Changing an antibody Fv against a metallopeptidase family protein

The target is a metallopeptidase family protein from a Clostridiaceae bacterium.

Target sequence: MSFPDYETIQEWLGEELEALPEAFFEGLNLGVVLMETIQYHEKSRPESPLFILGQYQRSGIGAQIVIYYGSFRAAYRGYSEERIREELRGTLRHEFRHHMEIRSGFRDLEEEDAYYLAKYEERFREHE

Starting Fv, with VH and VL each numbered sequentially: VH: EVQLLESGGGLVQPGGSLRLSCAASGFSINNYNMNWVRQAPGKGLEWVSSIPAVGTKTYYADSVKGRFTISRDNSKNTLYLQMNSLRAEDTAVYYCAGVDIDEEEWVWGQGTTVTVSS VL: DIQMTQSPSSLSASVGDRVTITCRSSQRISEYINWYQQKPGKAPKLLIFVADHLQSGVPSRFRGSGSETDFTLTISGLQPEDSATYYCQQQYRLPWTFGGGTKVEIK

The two are predicted to dock like this:
Amino acid sequence: MSFPDYETIQEWLGEELEALPEAFFEGLNLGVVLMETIQYHEKSRPESPLFILGQYQRSGIGAQIVIYYGSFRAAYRGYSEERIREELRGTLRHEFRHHMEIRSGFRDLEEEDAYYLAKYEERFREHE
Amino acid sequence: EVQLLESGGGLVQPGGSLRLSCAASGFSINNYNMNWVRQAPGKGLEWVSSIPAVGTKTYYADSVKGRFTISRDNSKNTLYLQMNSLRAEDTAVYYCAGVDIDEEEWVWGQGTTVTVSS
Amino acid sequence: DIQMTQSPSSLSASVGDRVTITCRSSQRISEYINWYQQKPGKAPKLLIFVADHLQSGVPSRFRGSGSETDFTLTISGLQPEDSATYYCQQQYRLPWTFGGGTKVEIK
Repeated sequence: MSFPDYETIQEWLGEELEALPEAFFEGLNLGVVLMETIQYHEKSRPESPLFILGQYQRSGIGAQIVIYYGSFRAAYRGYSEERIREELRGTLRHEFRHHMEIRSGFRDLEEEDAYYLAKYEERFREHE
Repeated sequence: EVQLLESGGGLVQPGGSLRLSCAASGFSINNYNMNWVRQAPGKGLEWVSSIPAVGTKTYYADSVKGRFTISRDNSKNTLYLQMNSLRAEDTAVYYCAGVDIDEEEWVWGQGTTVTVSS
Repeated sequence: DIQMTQSPSSLSASVGDRVTITCRSSQRISEYINWYQQKPGKAPKLLIFVADHLQSGVPSRFRGSGSETDFTLTISGLQPEDSATYYCQQQYRLPWTFGGGTKVEIK
């Protein structure tokens, strides 16, 4: 019935970040944050909630990874600490994969890049 | 309104210590990487230190590594720079800087002056 | 560390001129460069971020361009209030490093 408090999840997230190669953080000028809020997927339904656990965000000022504490608490209340840490690591890895793909794509934008961008965008449509 | 306000500067002798504060209002520093940047008289800008929003690792320019410590107190919404073993070359205006994501804006304080002199 | 080489170190131009300032990084930094304006006795003011994005409230005569290693700040139609020192800064990898600055003076 319990779930670790915000400060505990923040500590675990920090440990996972410090374990990553420094090269992963290149171009991630806004860093990684842990937000207290619950973030619902657009297709979420009241009777069967679907949570967004993490999000890779690009804005005009840079790139950031957001992890939602509220969503983790809602999704994993009652799970073991080991399992929660595993899910946190998996979520973080997923968002860094987005970052690495976007960063790499800027270097390859030419005629061939239009094809790869279309395939890239198609992947996001499949998740909606 | 988003603001950063530095304080704690002053005149200090070489080898002395000072603690700078940067009080934030209008946003929470918990969600942002925070930075100290300094500018010596008549010189350009030099990054000094950064503290990430998440994690315990802090970062320092080689010129201050081992002497300066960046920290924050999220409950007071305040960033700190503890400066020890101060040297004449540490004389500068010290700015804190961060990002207001909601306004898509980099936020700088007005600076606080540190003078290290005998 | 990523070194930012900024040129020229100073320039003098007339109102209405097009002014170009360049910044070159010692390695590829994608588009993660900012441009700042600083007037004497004041904190730096962000003009351009992520190479070519204009900060809110900054006049459209300011324009950033470039990618990877070569970046440019252009002021089209120089105004008297543009007299200042301009700095580039990379935000690709710590430590965040600044160019040496370009002092722009009005003739």

All structures and outcomes here are model predictions, not experimental measurements.

Does combining VH N31G, VH T56D and VL V50T sacrifice binding strength?

Result: Yes, predicted strength falls far below the starting design, which remains the baseline. There, VH N31 rests on target M35, VH T56 hydrogen-bonds to target E18, and VL V50 lies against target I61. The mutant cannot be placed reliably, so its contacts are unknown, though an aspartate beside target E18 could be repelled.

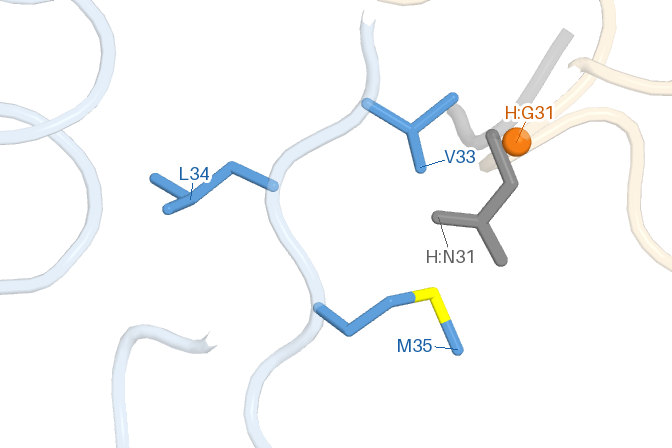
VH N31G overlaid on the baseline pose, with the old side chain gray, the new orange, and target V33, L34 and M35 blue. In every panel, a dashed line is a polar contact in that particular model; some don't hold up in repeat predictions, and the text doesn't count them.

True or false: combining VH T56G, VH E105F and VL Q91H strengthens binding.

Result: False; predicted binding gets weaker. VH G56 keeps the backbone hydrogen bond to target E18 but loses the side-chain one. VH 105 still only grazes target I61, and VL H91 still bonds to target N29. Elsewhere, VL Y92 loses its hydrogen bond to target E26. The missing bonds may explain the decline.

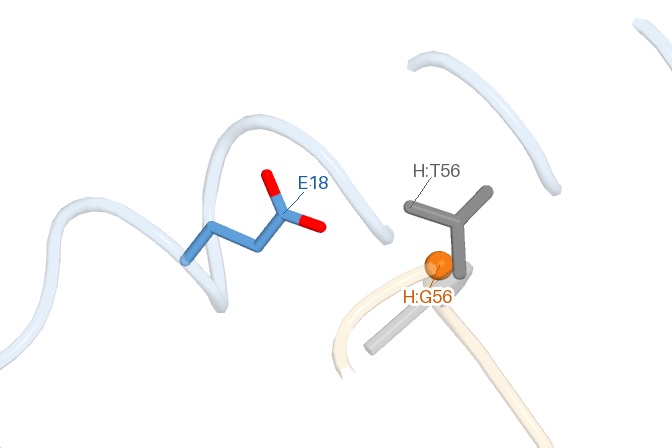
VH T56G beside target E18.

Estimate whether VH N31L with VH I101Y improves, impairs, or maintains binding.

Result: It likely maintains predicted binding, and the baseline stays. VH L31 gives up packing against target M35, and VH N30 loses its hydrogen bonds to target Y6 and Q10. VH 101, previously peripheral, now bonds to target Q57 and leans on Q64. Gains and losses may cancel.

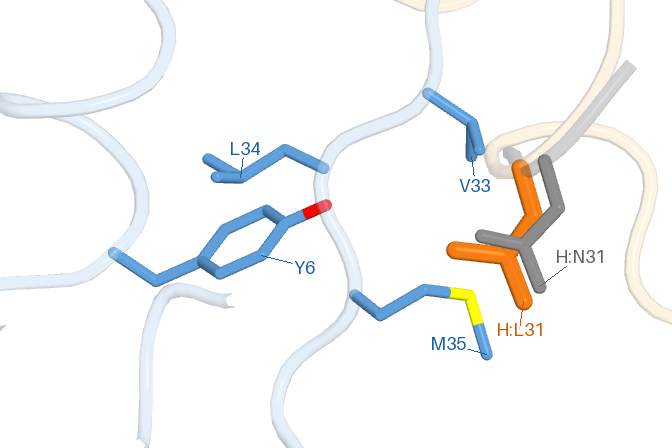
VH N31L with target Y6, V33, L34 and M35.

Does VH A53F with VL Y32E sacrifice binding strength?

Result: Yes, much predicted strength is sacrificed, and no dependable pose emerges. In the baseline, VH A53 skims target Q10, V32 and V33, where a phenyl ring may not fit. VL Y32 covers target G27 and hydrogen-bonds to its backbone and to target R58, a role glutamate may fill poorly. Either change could be responsible.

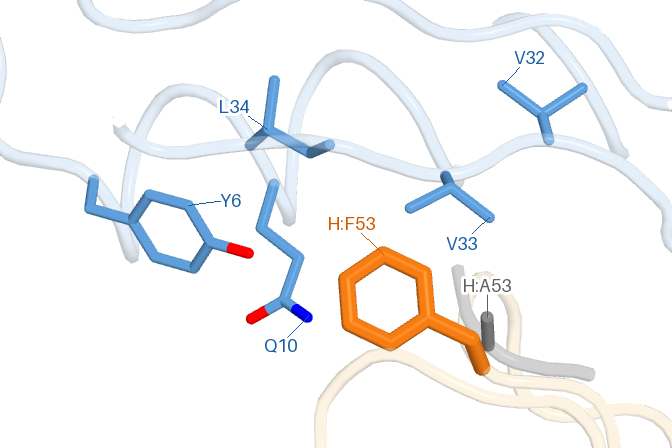
VH A53F with target Y6, Q10, V32, V33 and L34.

True or false: VL Y92F with VL R93Y strengthens binding.

Result: False; predicted binding gets far weaker, and the mutant's placement is uncertain. The changes remove the hydroxyl of VL Y92 and the charge of VL R93, residues that respectively hydrogen-bond and salt-bridge to target E26. Depriving that carboxylate of both partners is plausibly costly.

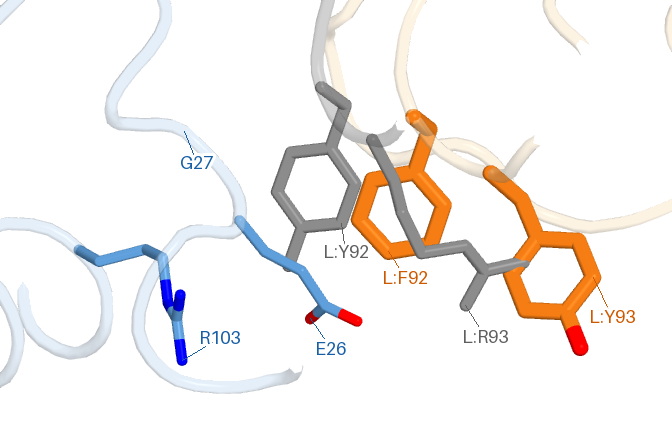
VL Y92F and R93Y overlaid on the baseline pose, with target E26, G27 and R103.

Estimate whether VH N31G with VH V54L improves, impairs, or maintains binding.

Result: It likely impairs predicted binding, and the Fv docks differently. VH V54 nestles against hydrophobic target L13, L17 and V33, whereas VH L54 meets target M35, the former partner of VH N31. VH G31 has no lasting contact. Leucine may be too long for the original patch, though the glycine could also contribute.

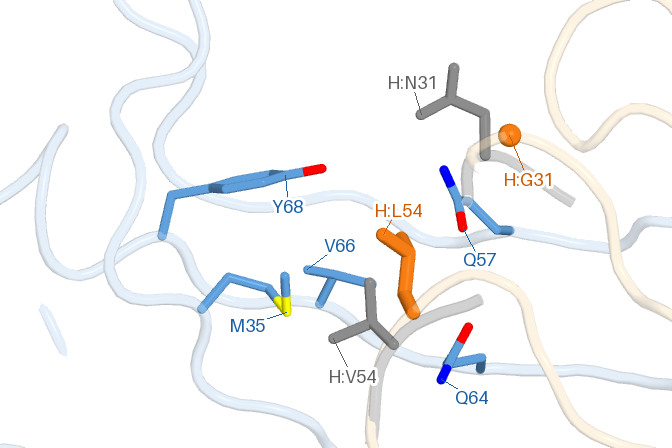
VH V54L and N31G, with the old binder laid onto the new pose, near target M35, Q57, Q64, V66 and Y68.

Does VH N31H with VL Y92F sacrifice binding strength?

Result: No, predicted strength improves, and this mutant becomes the baseline. VH H31 trades packing against target M35 for a hydrogen bond to E36. VL F92 loses the hydrogen bond to target E26 but still covers E26 and G27, keeps its backbone bond to G27, and reaches target R103. VL E31 gains a salt bridge to target R58. Neither change is isolated, but tolerance of VL F92 points to VL R93Y as the likelier cause of the earlier large loss.

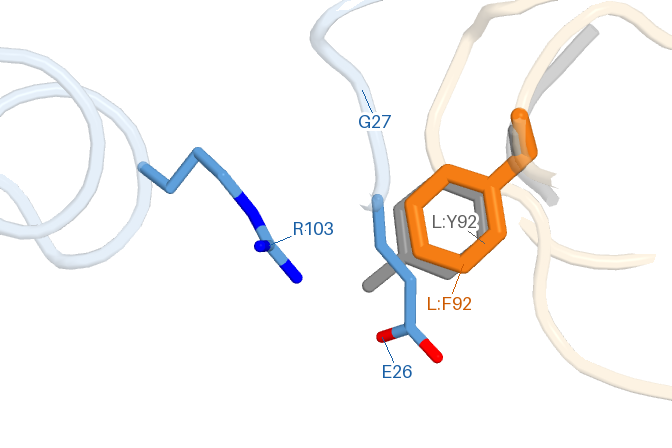
VL Y92F with target E26, G27 and R103.

True or false: combining VH N30K, VH N33P and VH T56S strengthens binding.

Result: True, predicted binding improves, and all three changes join the baseline. In CDR-H1, VH K30 exchanges a hydrogen bond to target Q10 for packing against Y6 and a salt bridge with E36. VH P33 settles onto target L30, which asparagine only brushed. VH S56 keeps a hydroxyl bonded to target E18. Charge pairing and added nonpolar contact may both help.

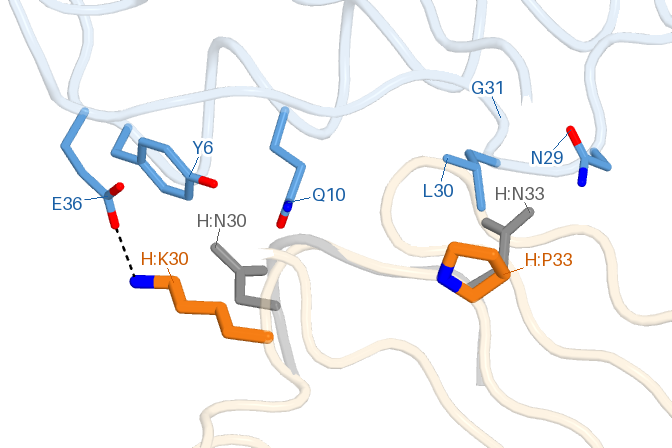
VH N30K and N33P with target Y6, Q10, N29, L30, G31 and E36.

Estimate whether VL Y32F with VL V50L improves, impairs, or maintains binding.

Result: It likely maintains predicted binding, and neither change is kept. VL F32 still covers target G27 but cannot hydrogen-bond to its backbone. VL 50 remains marginal, now near target S59, while VH E104 gains a bond to the target G60 backbone. The ring at VL 32 may matter more than its hydroxyl.

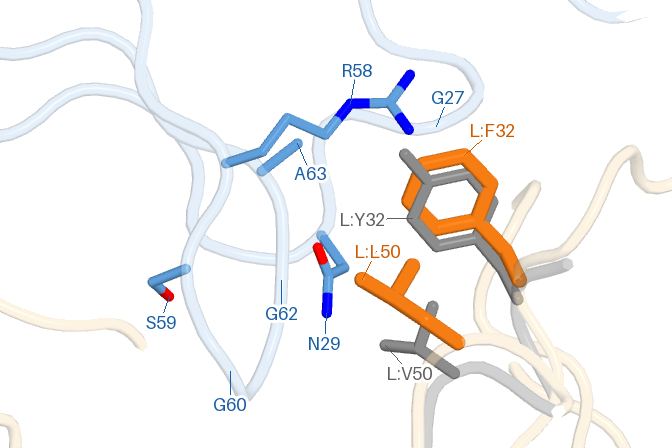
VL Y32F and V50L with target G27, N29, R58, S59, G60, G62 and A63.

Does VH Y32K with VL F49D sacrifice binding strength?

Result: No, predicted strength is preserved, and the baseline stands. VH K32 loses the tyrosine's contact with target V33, and framework residue VL D49 keeps target I61 but lets go of G60. New contacts from VH A53 to target V33 and VH K57 to target E18 may compensate.

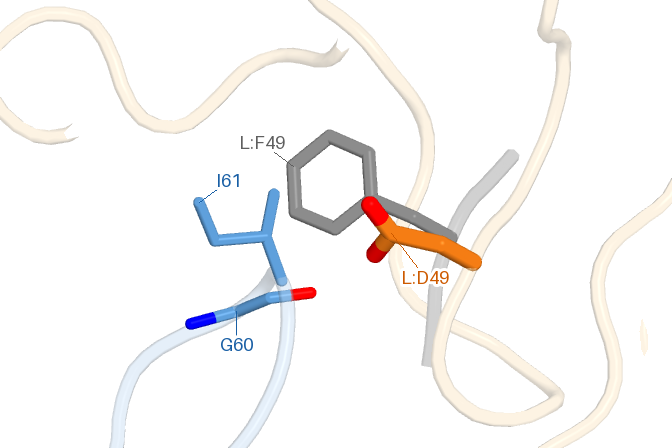
VL F49D beside target G60 and I61.

True or false: VH H31R with VL F92Y strengthens binding.

Result: False; predicted binding gets weaker. VH R31 touches target M35, as the baseline histidine now does, but loses the hydrogen bond to E36 despite its positive charge. VL Y92 keeps the phenylalanine's contacts and adds target R103, without recovering its old bond to E26. The lost histidine bond is a plausible cause.

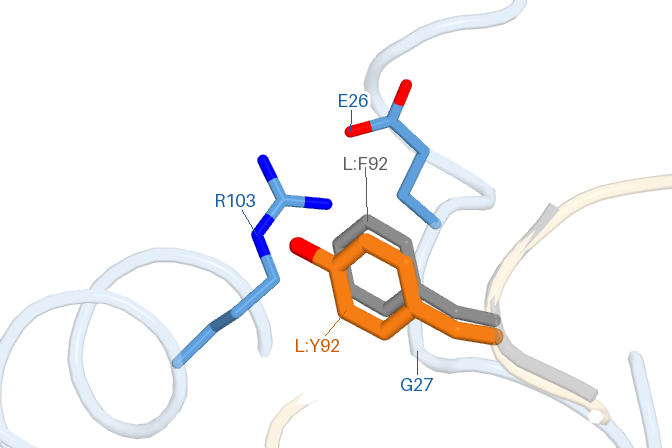
VL F92Y with target E26, G27 and R103.

Estimate whether combining VH P33A, VL H53N and VL Q91V improves, impairs, or maintains binding.

Result: It likely impairs predicted binding. VH A33 no longer reaches target L30, and VL V91 offers target N29 a nonpolar surface in place of a hydrogen bond. VL 53, previously unengaged, now rests on target G60, apparently too little to offset those losses.

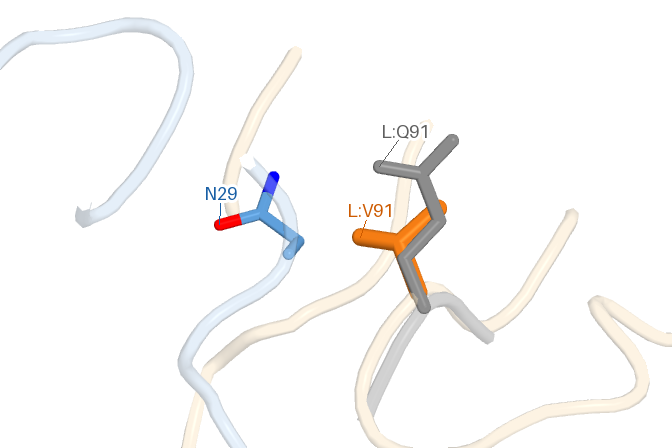
VL Q91V beside target N29.

Does VH K30N with VL V50Q sacrifice binding strength?

Result: No, predicted strength is about preserved, leaving the baseline in place. VH N30 gives up packing against target Y6 and the salt bridge with E36. VL Q50, like valine, only skirts the loop around target I61. VH H31 gains a backbone hydrogen bond to target Q64, so the lysine's contribution may be modest or replaceable.

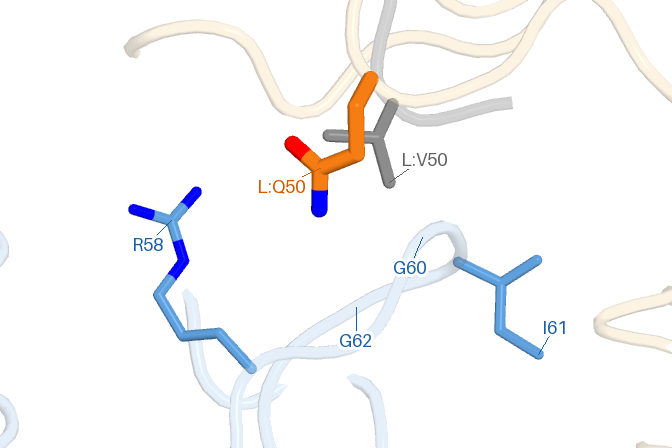
VL V50Q with target R58, G60, I61 and G62.

True or false: VL F49D with VL H53N strengthens binding.

Result: True, predicted binding improves, making this the baseline. VL D49 keeps target I61 and releases G60. In CDR-L2, where histidine had no stable contact, VL N53 lies against target G60 and hydrogen-bonds to its backbone. VH Y32 also gains target L30 and a bond to Q64. Both changes appeared earlier without a gain, so they may cooperate, or their former companions may have masked a benefit.

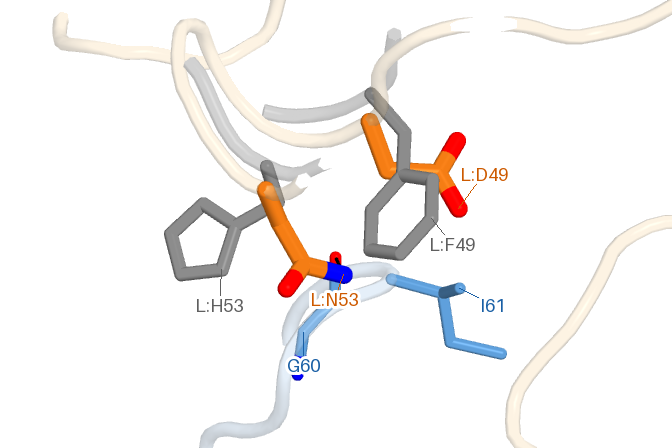
VL F49D and H53N beside target G60 and I61.

Estimate whether VL D49P with VL R93P improves, impairs, or maintains binding.

Result: It likely impairs predicted binding. VL P49 touches target G60 as well as I61, but VL P93 loses the packing and salt bridge with target E26. VL Y32 and VL F92 also lose their hydrogen bonds to the target G27 backbone, suggesting that proline distorts CDR-L3 besides removing a charge.

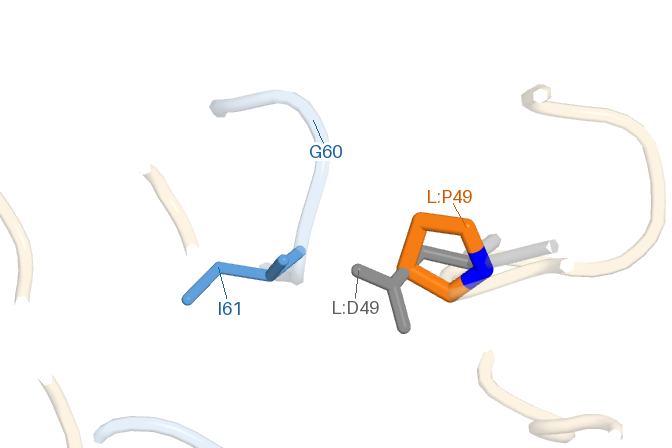
VL D49P beside target G60 and I61.

Does VH K57L with VH I101V sacrifice binding strength?

Result: Yes, predicted strength is sacrificed. VH L57 gains packing and a backbone hydrogen bond with target E18 but forfeits the salt bridge to E22. VH V101 loses faint contact with target I61 and Q64, and VH Y32 loses target L30 and its bond to Q64. Either the missing charge or these indirect losses could be responsible.

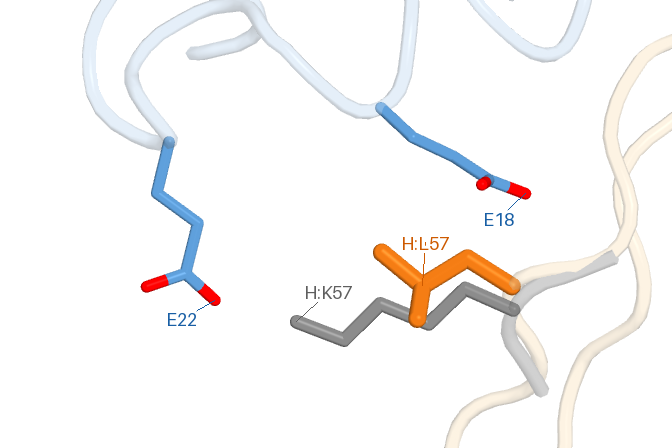
VH K57L with target E18 and E22.

The best design carries VH N30K, N31H, N33P and T56S with VL F49D, H53N and Y92F. Its interface is modelled with confidence, and it is predicted to bind far better than the start.

Final Fv: VH: EVQLLESGGGLVQPGGSLRLSCAASGFSIKHYPMNWVRQAPGKGLEWVSSIPAVGSKTYYADSVKGRFTISRDNSKNTLYLQMNSLRAEDTAVYYCAGVDIDEEEWVWGQGTTVTVSS VL: DIQMTQSPSSLSASVGDRVTITCRSSQRISEYINWYQQKPGKAPKLLIDVADNLQSGVPSRFRGSGSETDFTLTISGLQPEDSATYYCQQQFRLPWTFGGGTKVEIK

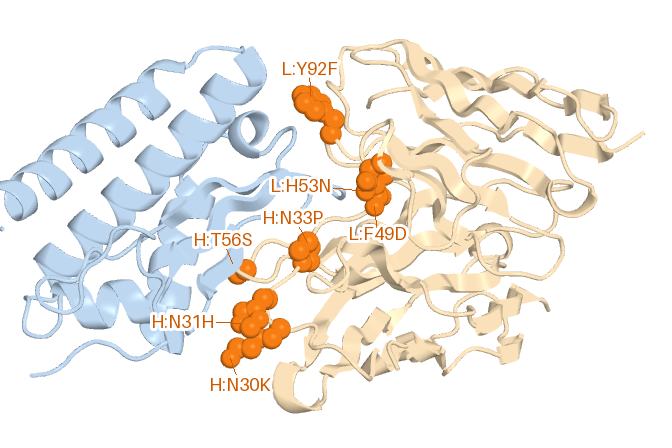
The final complex, with the target pale blue, the binder pale orange, and changed side chains as orange spheres.

The predictions favor complementary partners for the target's glutamates: positive side chains at VH 57 for target E22 and VL 93 for target E26, a small hydroxyl at VH 56 for target E18, and histidine at VH 31 for target E36. Lysine at VH 30 appears more dispensable.

They also favor compact nonpolar residues, with valine at VH 54 against target L13 and L17 and proline at VH 33 against target L30. Along the target's loops, they prefer aromatic rings at VL 32 and VL 92 over G27, a hydrogen-bonding glutamine at VL 91 for N29, and asparagine at VL 53, alongside VL D49, for the G60 backbone.

The changes to avoid are those that remove the charge at VH 57 or VL 93, enlarge VH 53 or VH 54, or put an acid at VH 56 or VL 32. Each appears only alongside other changes, so these preferences remain inferences.